Client: What catches my eye on this target is a methionine near the end of a helix, greasy and exposed, with an arginine right beside it. The target is a SpoIIAA-like protein from Halorientalis, possibly one domain of it. Here is its sequence: MTEELFYLDGACSARWDDRADAVVVEWQNDVGGETYRDCMERTLDAIVDRGATKLLTDSRKQGSMSEADQTWTVEDWEPRAIDAGLGYIAVVYPTDRTARTTVDMSARMRPHTDLDRVFTEDVEEAHNWLRTK

The binder is a two-helix minibinder, and this is the first reference: NDLEEVEEELKEMMEEMFDMYEEVQELVKENPSPKREEEMKELRKRMFILMSLFAEVLKAVDNGDFEEADELVEKFYKHYKEFEEFVEEVLKQ

Co-folded model of the target and the binder:
């Protein structure tokens, strides 16, 4: 059973997945800056409202993130999400080669040991991994 | 070819960047402090700059914009040298 949490036209949508007990965010386009951060803040609100510990980000349509957006995500957004109880993120890789490369590199940094992550090309694999947590 | 060689060189440099990052990360974990946390934030910021430049190089090459790719590669080398110098300063403390 799934429930729509929010929708930002041309940017992203989010739903609650009862079977995985996860917030599932699907990126609809290559977005950055204020639009990216608005989507991420709404995602955090959903995590807080649900007491969610699990997040799936379907990034298949995303492009390469700017250094400013990456810095903000790692240094500002993630600590707040961890404080709210987030422990697990499953990331589905972008299909764009350049964007995929950036995500793959970011995966290696591991700035927050309290946050366990998996990266995959397969949306079903991401769901299955979250179900085990 | 020359384009393939440049891409491989940048990939090798990115691998060395992650090796340096891991070394600093271990140092900071052993002796945590507000100063060390700020150094880690600065280190990650510099890494994101290098990652962004690497992605721009790949895109310029894919588009056949080789003059732009050359300019981006020069920017990459400059930031990489600054990254190495920053790492040296952190490890010296």

Consultant: That methionine is M109, and its neighbour is R108. In the starting model, the binder's Y21, R44, M47 and F48 all pack on M109, while its E15 forms a salt bridge with R108. Further along, the binder's E7 and D62 both pair with the target's R97. Keep in mind that every structure and every verdict here is computed; nobody has measured binding.

Client: Then take the first mutant, E15→Y with F48→Y. Does it strengthen how the binder holds onto the target?

Consultant: No, predicted binding gets weaker, and the reference stays. On helix 1, E15 gives up its salt bridge with R108, and Y15 only grazes that arginine. The binder's D19 and E22 pick up salt bridges with R108 instead. On helix 2, Y48 still packs on E67, Q70, T71, V74 and M109, as F48 does. Y21 loses its H-bond to the backbone of M109. One possible reason is that a tyrosine at 48 puts a polar hydroxyl into a largely greasy contact, but the pair can't be separated.

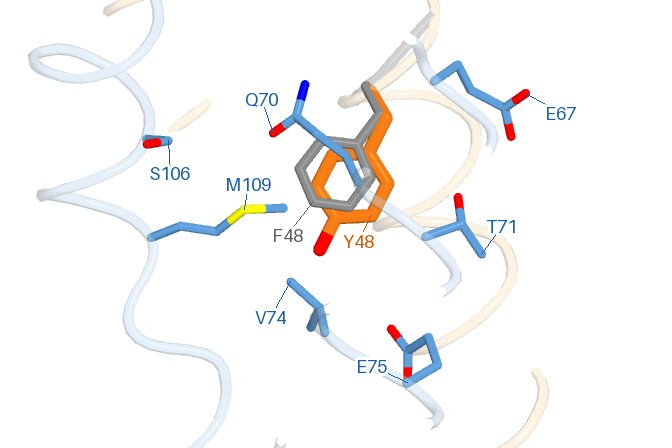
F48→Y on the binder, old side chain gray and new one orange, with target residues including E67, V74 and M109 in blue. Throughout, dashed lines are the polar contacts of just the one model drawn; only those that persist from model to model count as bonds in the text.

Client: Next, E15→Q, F54→H and A55→G together. An upgrade or a downgrade?

Consultant: A downgrade, and a large one by prediction. Q15 replaces the salt bridge to R108 with an H-bond. On helix 2, F54 packs on the target's T101 and M105, whereas H54 hardly meets either. A55 has light contact with S64, T98 and T102, and G55 keeps only a trace of it, at T98. The likely cost is lost charge pairing and lost aromatic packing, in shares we can't assign. The reference is unchanged.

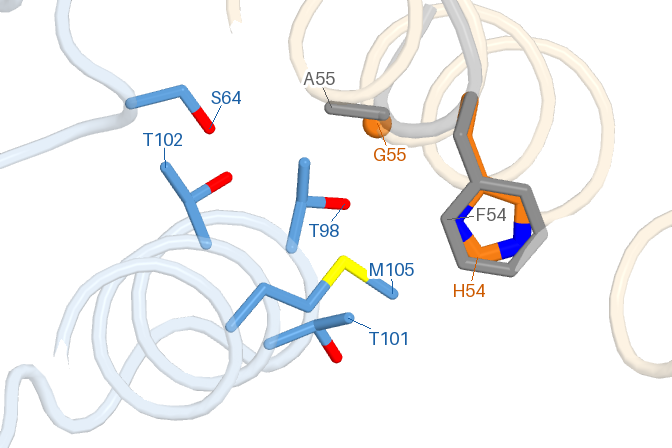
F54→H and A55→G on the binder, beside the target's S64, T98, T101, T102 and M105.

Client: K29→L with A55→V: does that hurt or help?

Consultant: It hurts, according to the prediction, though less severely than the last one. Position 29 has no steady contact with the target before or after. V55 packs on T98, M51 adds packing on M109, and K59 adds packing on T98. So the contacts grow while the predicted binding falls, and they don't explain why. The reference holds.

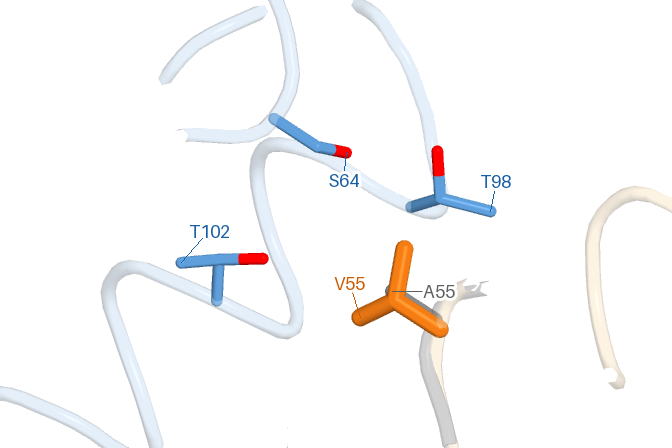
A55→V on the binder, near the target's S64, T98 and T102.

Client: Now F18→E and Q25→V, both on helix 1. Is the hold any stronger?

Consultant: No, the model expects much weaker binding. F18 packs on M105 and R108. E18 keeps R108, now with a salt bridge as well, but loses M105. At the same time E15 drops its own salt bridge with R108, and R44 stops packing on M109. V25 has no steady contact, where Q25 has only slight ones with M109 and R110. Plausibly, a charged side chain is a poor partner for M105, and the new salt bridge merely stands in for the old one. We keep the reference.

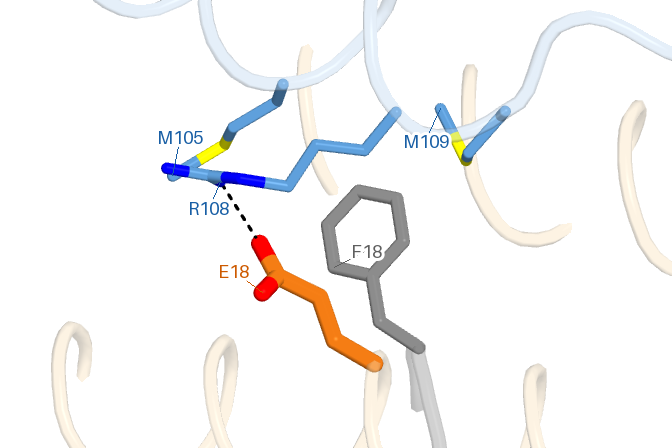
F18→E on the binder, facing the target's M105, R108 and M109.

Client: E15→M plus Y21→F. Upgrade or downgrade?

Consultant: A steep downgrade, as predicted. M15 packs on R108 but can't form a salt bridge with it. F21 still packs on M109 but has no hydroxyl, so the H-bond to M109's backbone goes. F18 and M51 gain packing on M109, and R44 loses P111. The extra greasy contact seems not to repay the lost polar ones, though which substitution matters more is unclear. The reference carries on.

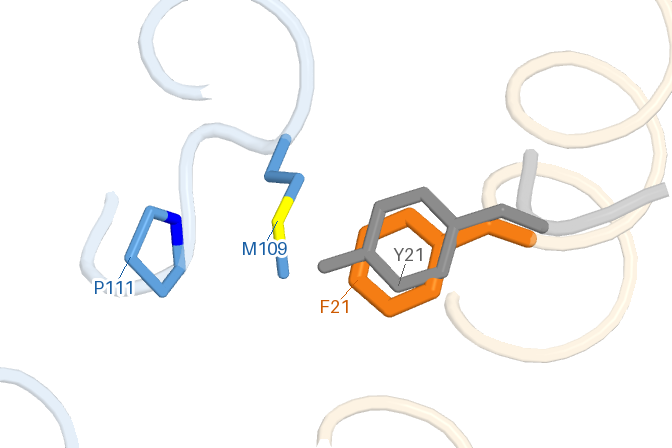
Y21→F on the binder, with the target's M109 and P111.

Client: What about Q25→I and M47→V: help or harm?

Consultant: Harm, and a lot of it in the prediction. V47 still packs on M109, like M47, though with a smaller side chain. I25 has no steady contact, and R44 loses its packing on P111. Those are small changes for so large a predicted drop, so the contacts leave most of it unexplained. Nothing is carried forward.

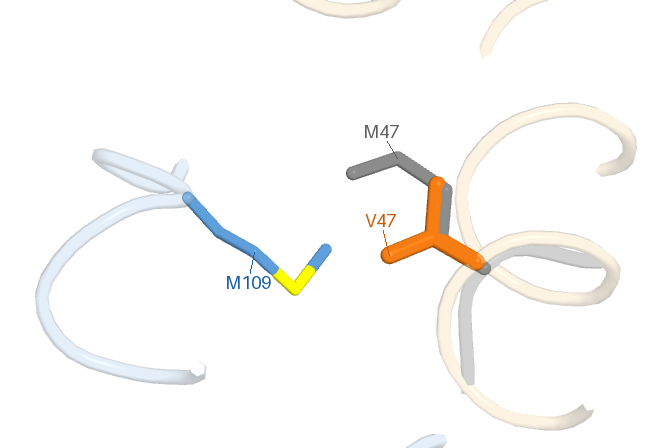
M47→V on the binder, against the target's M109.

Client: I49→V with D62→E, two conservative swaps on helix 2. Do they tighten the grip?

Consultant: No, predicted binding stays roughly where it was, so the reference stays too. V49 packs on E67 just as I49 does. E62 keeps the charge but loses the salt bridge with R97, touching T98 only lightly. Elsewhere K45 packs on E67, and K59 forms a salt bridge with the target's D96. One reading is that this new charge pair offsets the lost one.

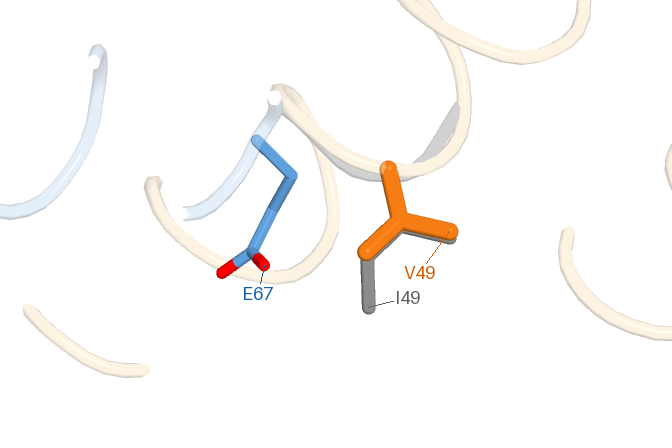
I49→V on the binder, next to the target's E67.

Client: F48→L and L58→F. Which way does that mutant go?

Consultant: Down, and far down by prediction. L48 still packs on E67, Q70, T71 and M109 but loses V74. F58 gives up L58's packing on T101 and only brushes R97. R44 loses its salt bridge with E75, while M51 gains packing on M109. Leucine is greasy but lacks the flat ring of phenylalanine, which may matter at 48; the change at 58 could count just as much. The reference remains.

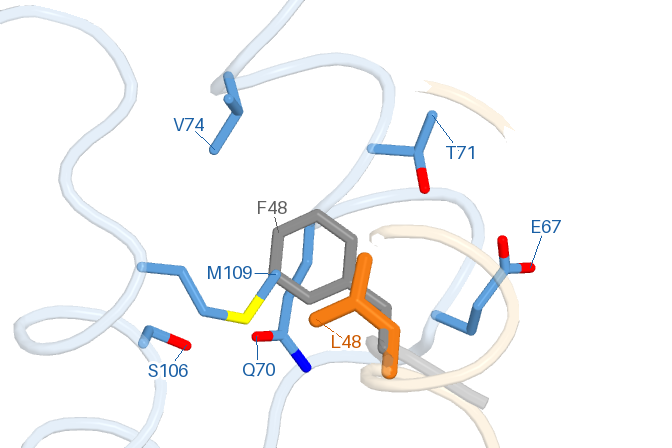
F48→L on the binder, over the target's E67, Q70, T71, V74, S106 and M109.

Client: E15→D with Y21→F keeps the acid. Does it hurt or help?

Consultant: It hurts badly, in the model's estimate. D15 does keep the salt bridge with R108, and F21 keeps its packing on M109 but not the H-bond to M109's backbone. That missing H-bond is the visible loss, and aspartate's shorter side chain may also suit the site less well. The mutant doesn't replace the reference.

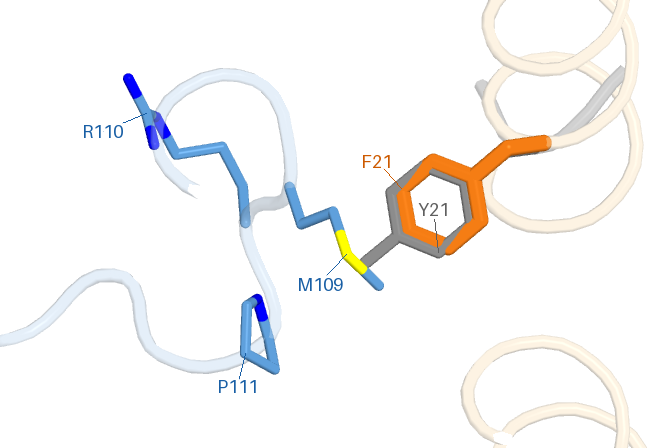
Y21→F on the binder, with the target's M109, R110 and P111.

Client: A triple this time: M14→Q, E15→M and R44→E. Is binding stronger?

Consultant: No, it is predicted to be far weaker, and the model no longer settles on how the two proteins fit together, so there are no new contacts to trust. In the reference, M14 packs on M105, E15 pairs with R108, and R44 pairs with E75 while packing on M109 and P111. E44 would set like charge against E75, a likely problem, but all three anchors change at once. The reference stands.

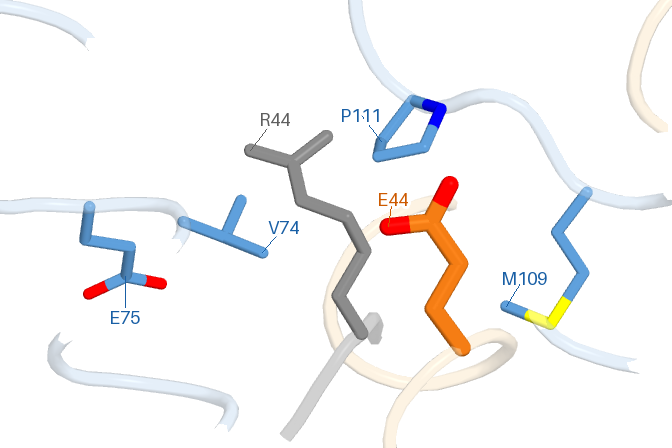
R44→E on the binder, near the target's V74, E75, M109 and P111.

Client: F48→N and M51→T. Upgrade or downgrade?

Consultant: A downgrade, again a large predicted one. N48 gains an H-bond to T71 and still packs on M109, but it loses the packing on E67, Q70 and V74. T51 packs on T102 and M105, where M51 packs on M105 and S106. K41 loses E75, and R44 loses M109. Small polar side chains probably cover this greasy surface less well. The reference is kept.

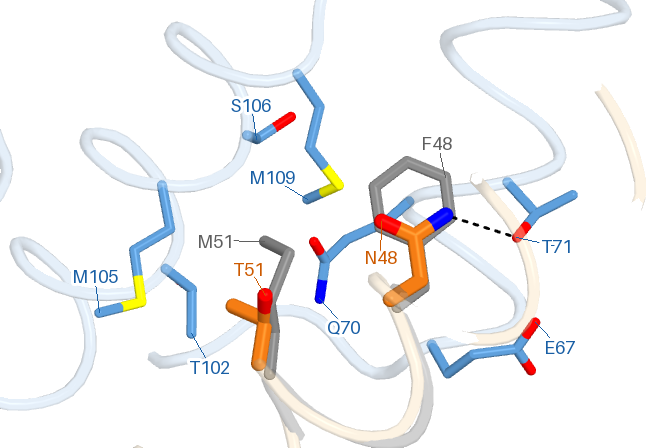
F48→N and M51→T on the binder, with target residues including T71, M105 and M109.

Client: R44→Y, M47→Q and F54→E: help or harm?

Consultant: Harm, and severe in the prediction; here too the model finds no placement it can trust. What is at stake is R44's salt bridge with E75 and its packing on M109 and P111, M47's packing on M109, and F54's packing on T101 and M105. Tyrosine can't pair with E75 by charge, and glutamate is a poor match for M105. No single substitution can be blamed, and the reference doesn't move.

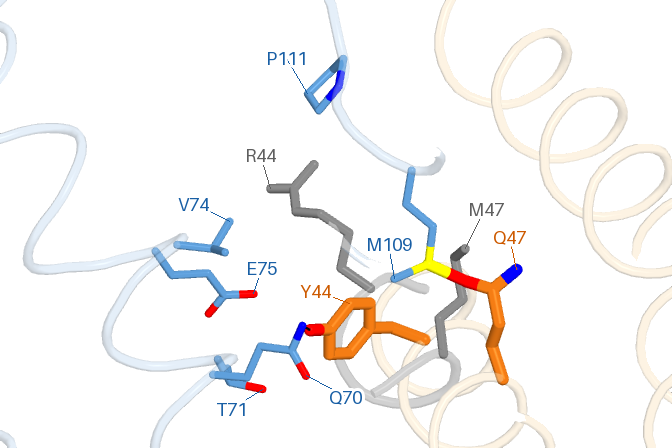
R44→Y and M47→Q on the binder, around the target's E75, M109 and P111.

Client: F48→S with S52→D. Does the binder hold on better?

Consultant: No, it holds much less well by prediction. S48 keeps only a slight touch on E67, so the whole aromatic contact disappears. D52 brings a negative charge close to E67, which is also negative. K41 and R44 both lose E75, R44 loses P111 too, and K11 now sits near the like-charged R97. Lost packing and charge repulsion are both reasonable suspects. We stay with the reference.

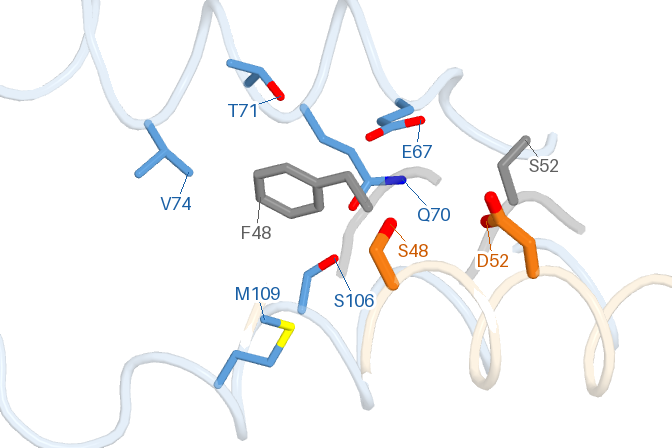
F48→S and S52→D on the binder, by the target's E67, Q70, T71, V74, S106 and M109.

Client: E15→D, F48→M and I49→T. An upgrade, or the reverse?

Consultant: The reverse, by a wide predicted margin. D15 keeps its salt bridge with R108. M48 packs on Q70, T71, V74 and M109 but not E67, and T49 swaps packing on E67 for an H-bond to it. F18 and M51 gain packing on M109, while R44 loses both E75 and P111. The loss of R44's charge pair may contribute, but three substitutions share the result. The reference is the same as before.

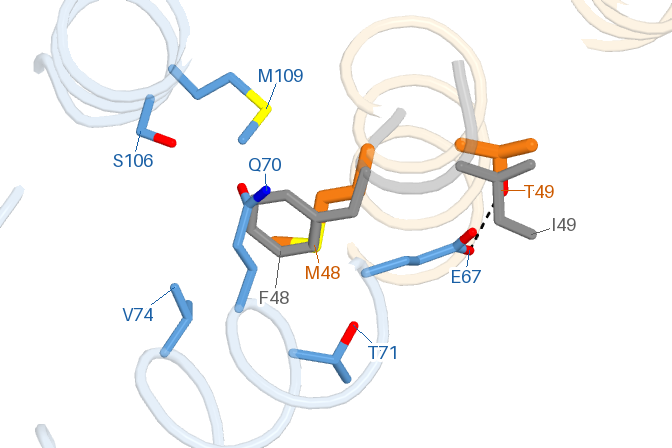
F48→M and I49→T on the binder, with the target's E67, Q70, T71, V74, S106 and M109.

Client: K45→R and M47→G, both on helix 2. Hurt or help?

Consultant: They help: predicted binding improves, and this mutant becomes the reference. R45 packs on E67, where K45 only grazes T71. G47 gives up nearly all of M47's contact with M109, but M17 and F18 on helix 1 now pack there. Q25 gains an H-bond to H112, and Y21 loses its H-bond to M109's backbone. Perhaps the positive R45 suits the negative E67, while other side chains cover M109; the two effects aren't separated.

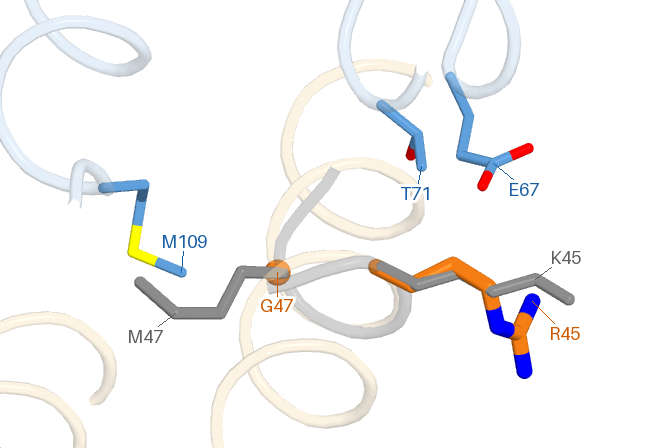
K45→R and M47→G on the binder, near the target's E67, T71 and M109.

Client: On that new reference, M51→I and S52→A. Is the hold stronger?

Consultant: Yes, it is predicted to be stronger, and both substitutions carry forward. I51 packs on T102 and M105, where M51 packs on M105 and S106. F48 now reaches S106 as well. A52 loses S52's H-bond to the backbone of E67 and lightly touches M65, E67 and Q70. The greasier pair may suit this face, despite the lost H-bond.

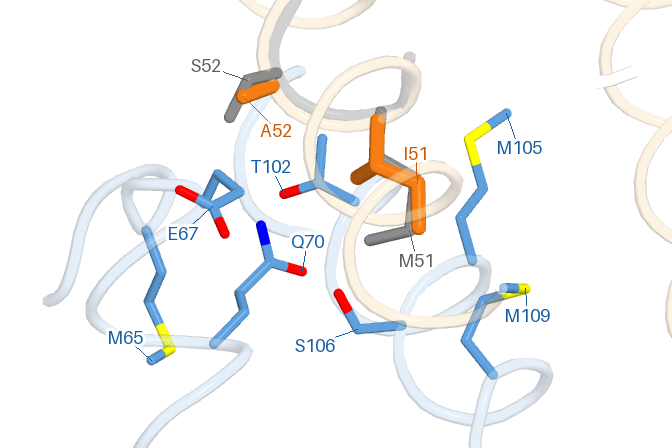
M51→I and S52→A on the binder, with target residues including E67, T102 and M105.

Client: Building on that, Y21→H, Q25→V and L58→M. Upgrade or downgrade?

Consultant: An upgrade, as predicted, and it becomes the reference. H21 keeps the packing on M109 but loses Y21's H-bond to the backbone of R110. V25 only grazes H112, giving up Q25's H-bonds to H112 and R110's backbone. L58 packs on T98 alone; M58 packs on R97, T98 and T101, and its backbone H-bonds to R97. K59 gains an H-bond to S64, and R44 loses R110. The broader contact at 58 may outweigh the losses on helix 1, though the three aren't tested apart.

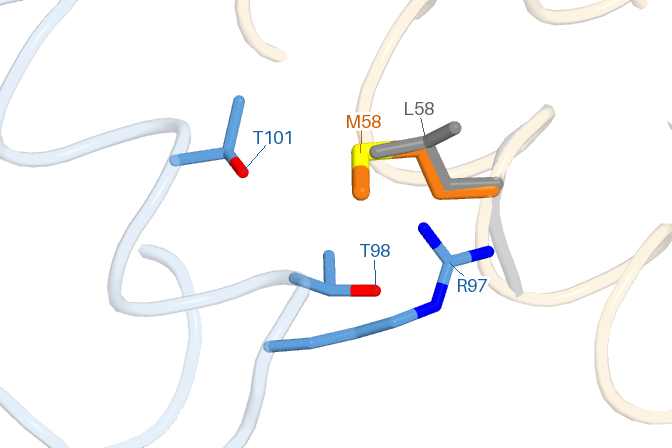
L58→M on the binder, against the target's R97, T98 and T101.

Client: So where does the run end?

Consultant: With that last mutant, the best overall and predicted to bind far better than the start. It carries Y21→H, Q25→V, K45→R, M47→G, M51→I, S52→A and L58→M. Its sequence is: NDLEEVEEELKEMMEEMFDMHEEVVELVKENPSPKREEEMKELRRRGFILIALFAEVMKAVDNGDFEEADELVEKFYKHYKEFEEFVEEVLKQ

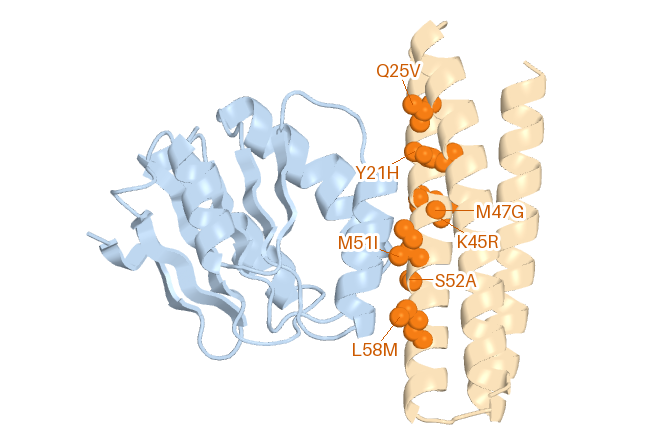
The whole final complex, target pale blue and binder pale orange, with the side chains that differ from the start as orange spheres.

Client: What does this target want from a binder, then?

Consultant: The predictions favor a greasy centre framed by matched charges. At the centre, F48 spans E67, Q70, T71, V74, S106 and M109. Tyrosine, leucine, asparagine, serine and methionine there all appear in losing mutants, always with other changes, so a phenylalanine is the safe choice. F18, F54 and M14 cover M105, and polar or charged replacements there also appear only in losing sets. I51 and M58 extend that greasy contact over T101, T102 and T98.

For charge, keep an acid at 15 for R108, preferably glutamate, since aspartate keeps the salt bridge yet sits in two losing sets. Keep R44 for E75, and E7 for R97. D62 also pairs with R97, but its swap to glutamate, made alongside I49→V, comes out about even.

Some positions are more forgiving. H21 serves in the final design without Y21's H-bond, and G47 works there although valine and glutamine at 47 sit in losing sets, a pattern the contacts don't explain.

What to avoid is a negative charge facing E67 or E75, and small or polar side chains in place of F48. And don't simply count contacts: A55→V with K29→L adds packing and is still predicted to bind worse.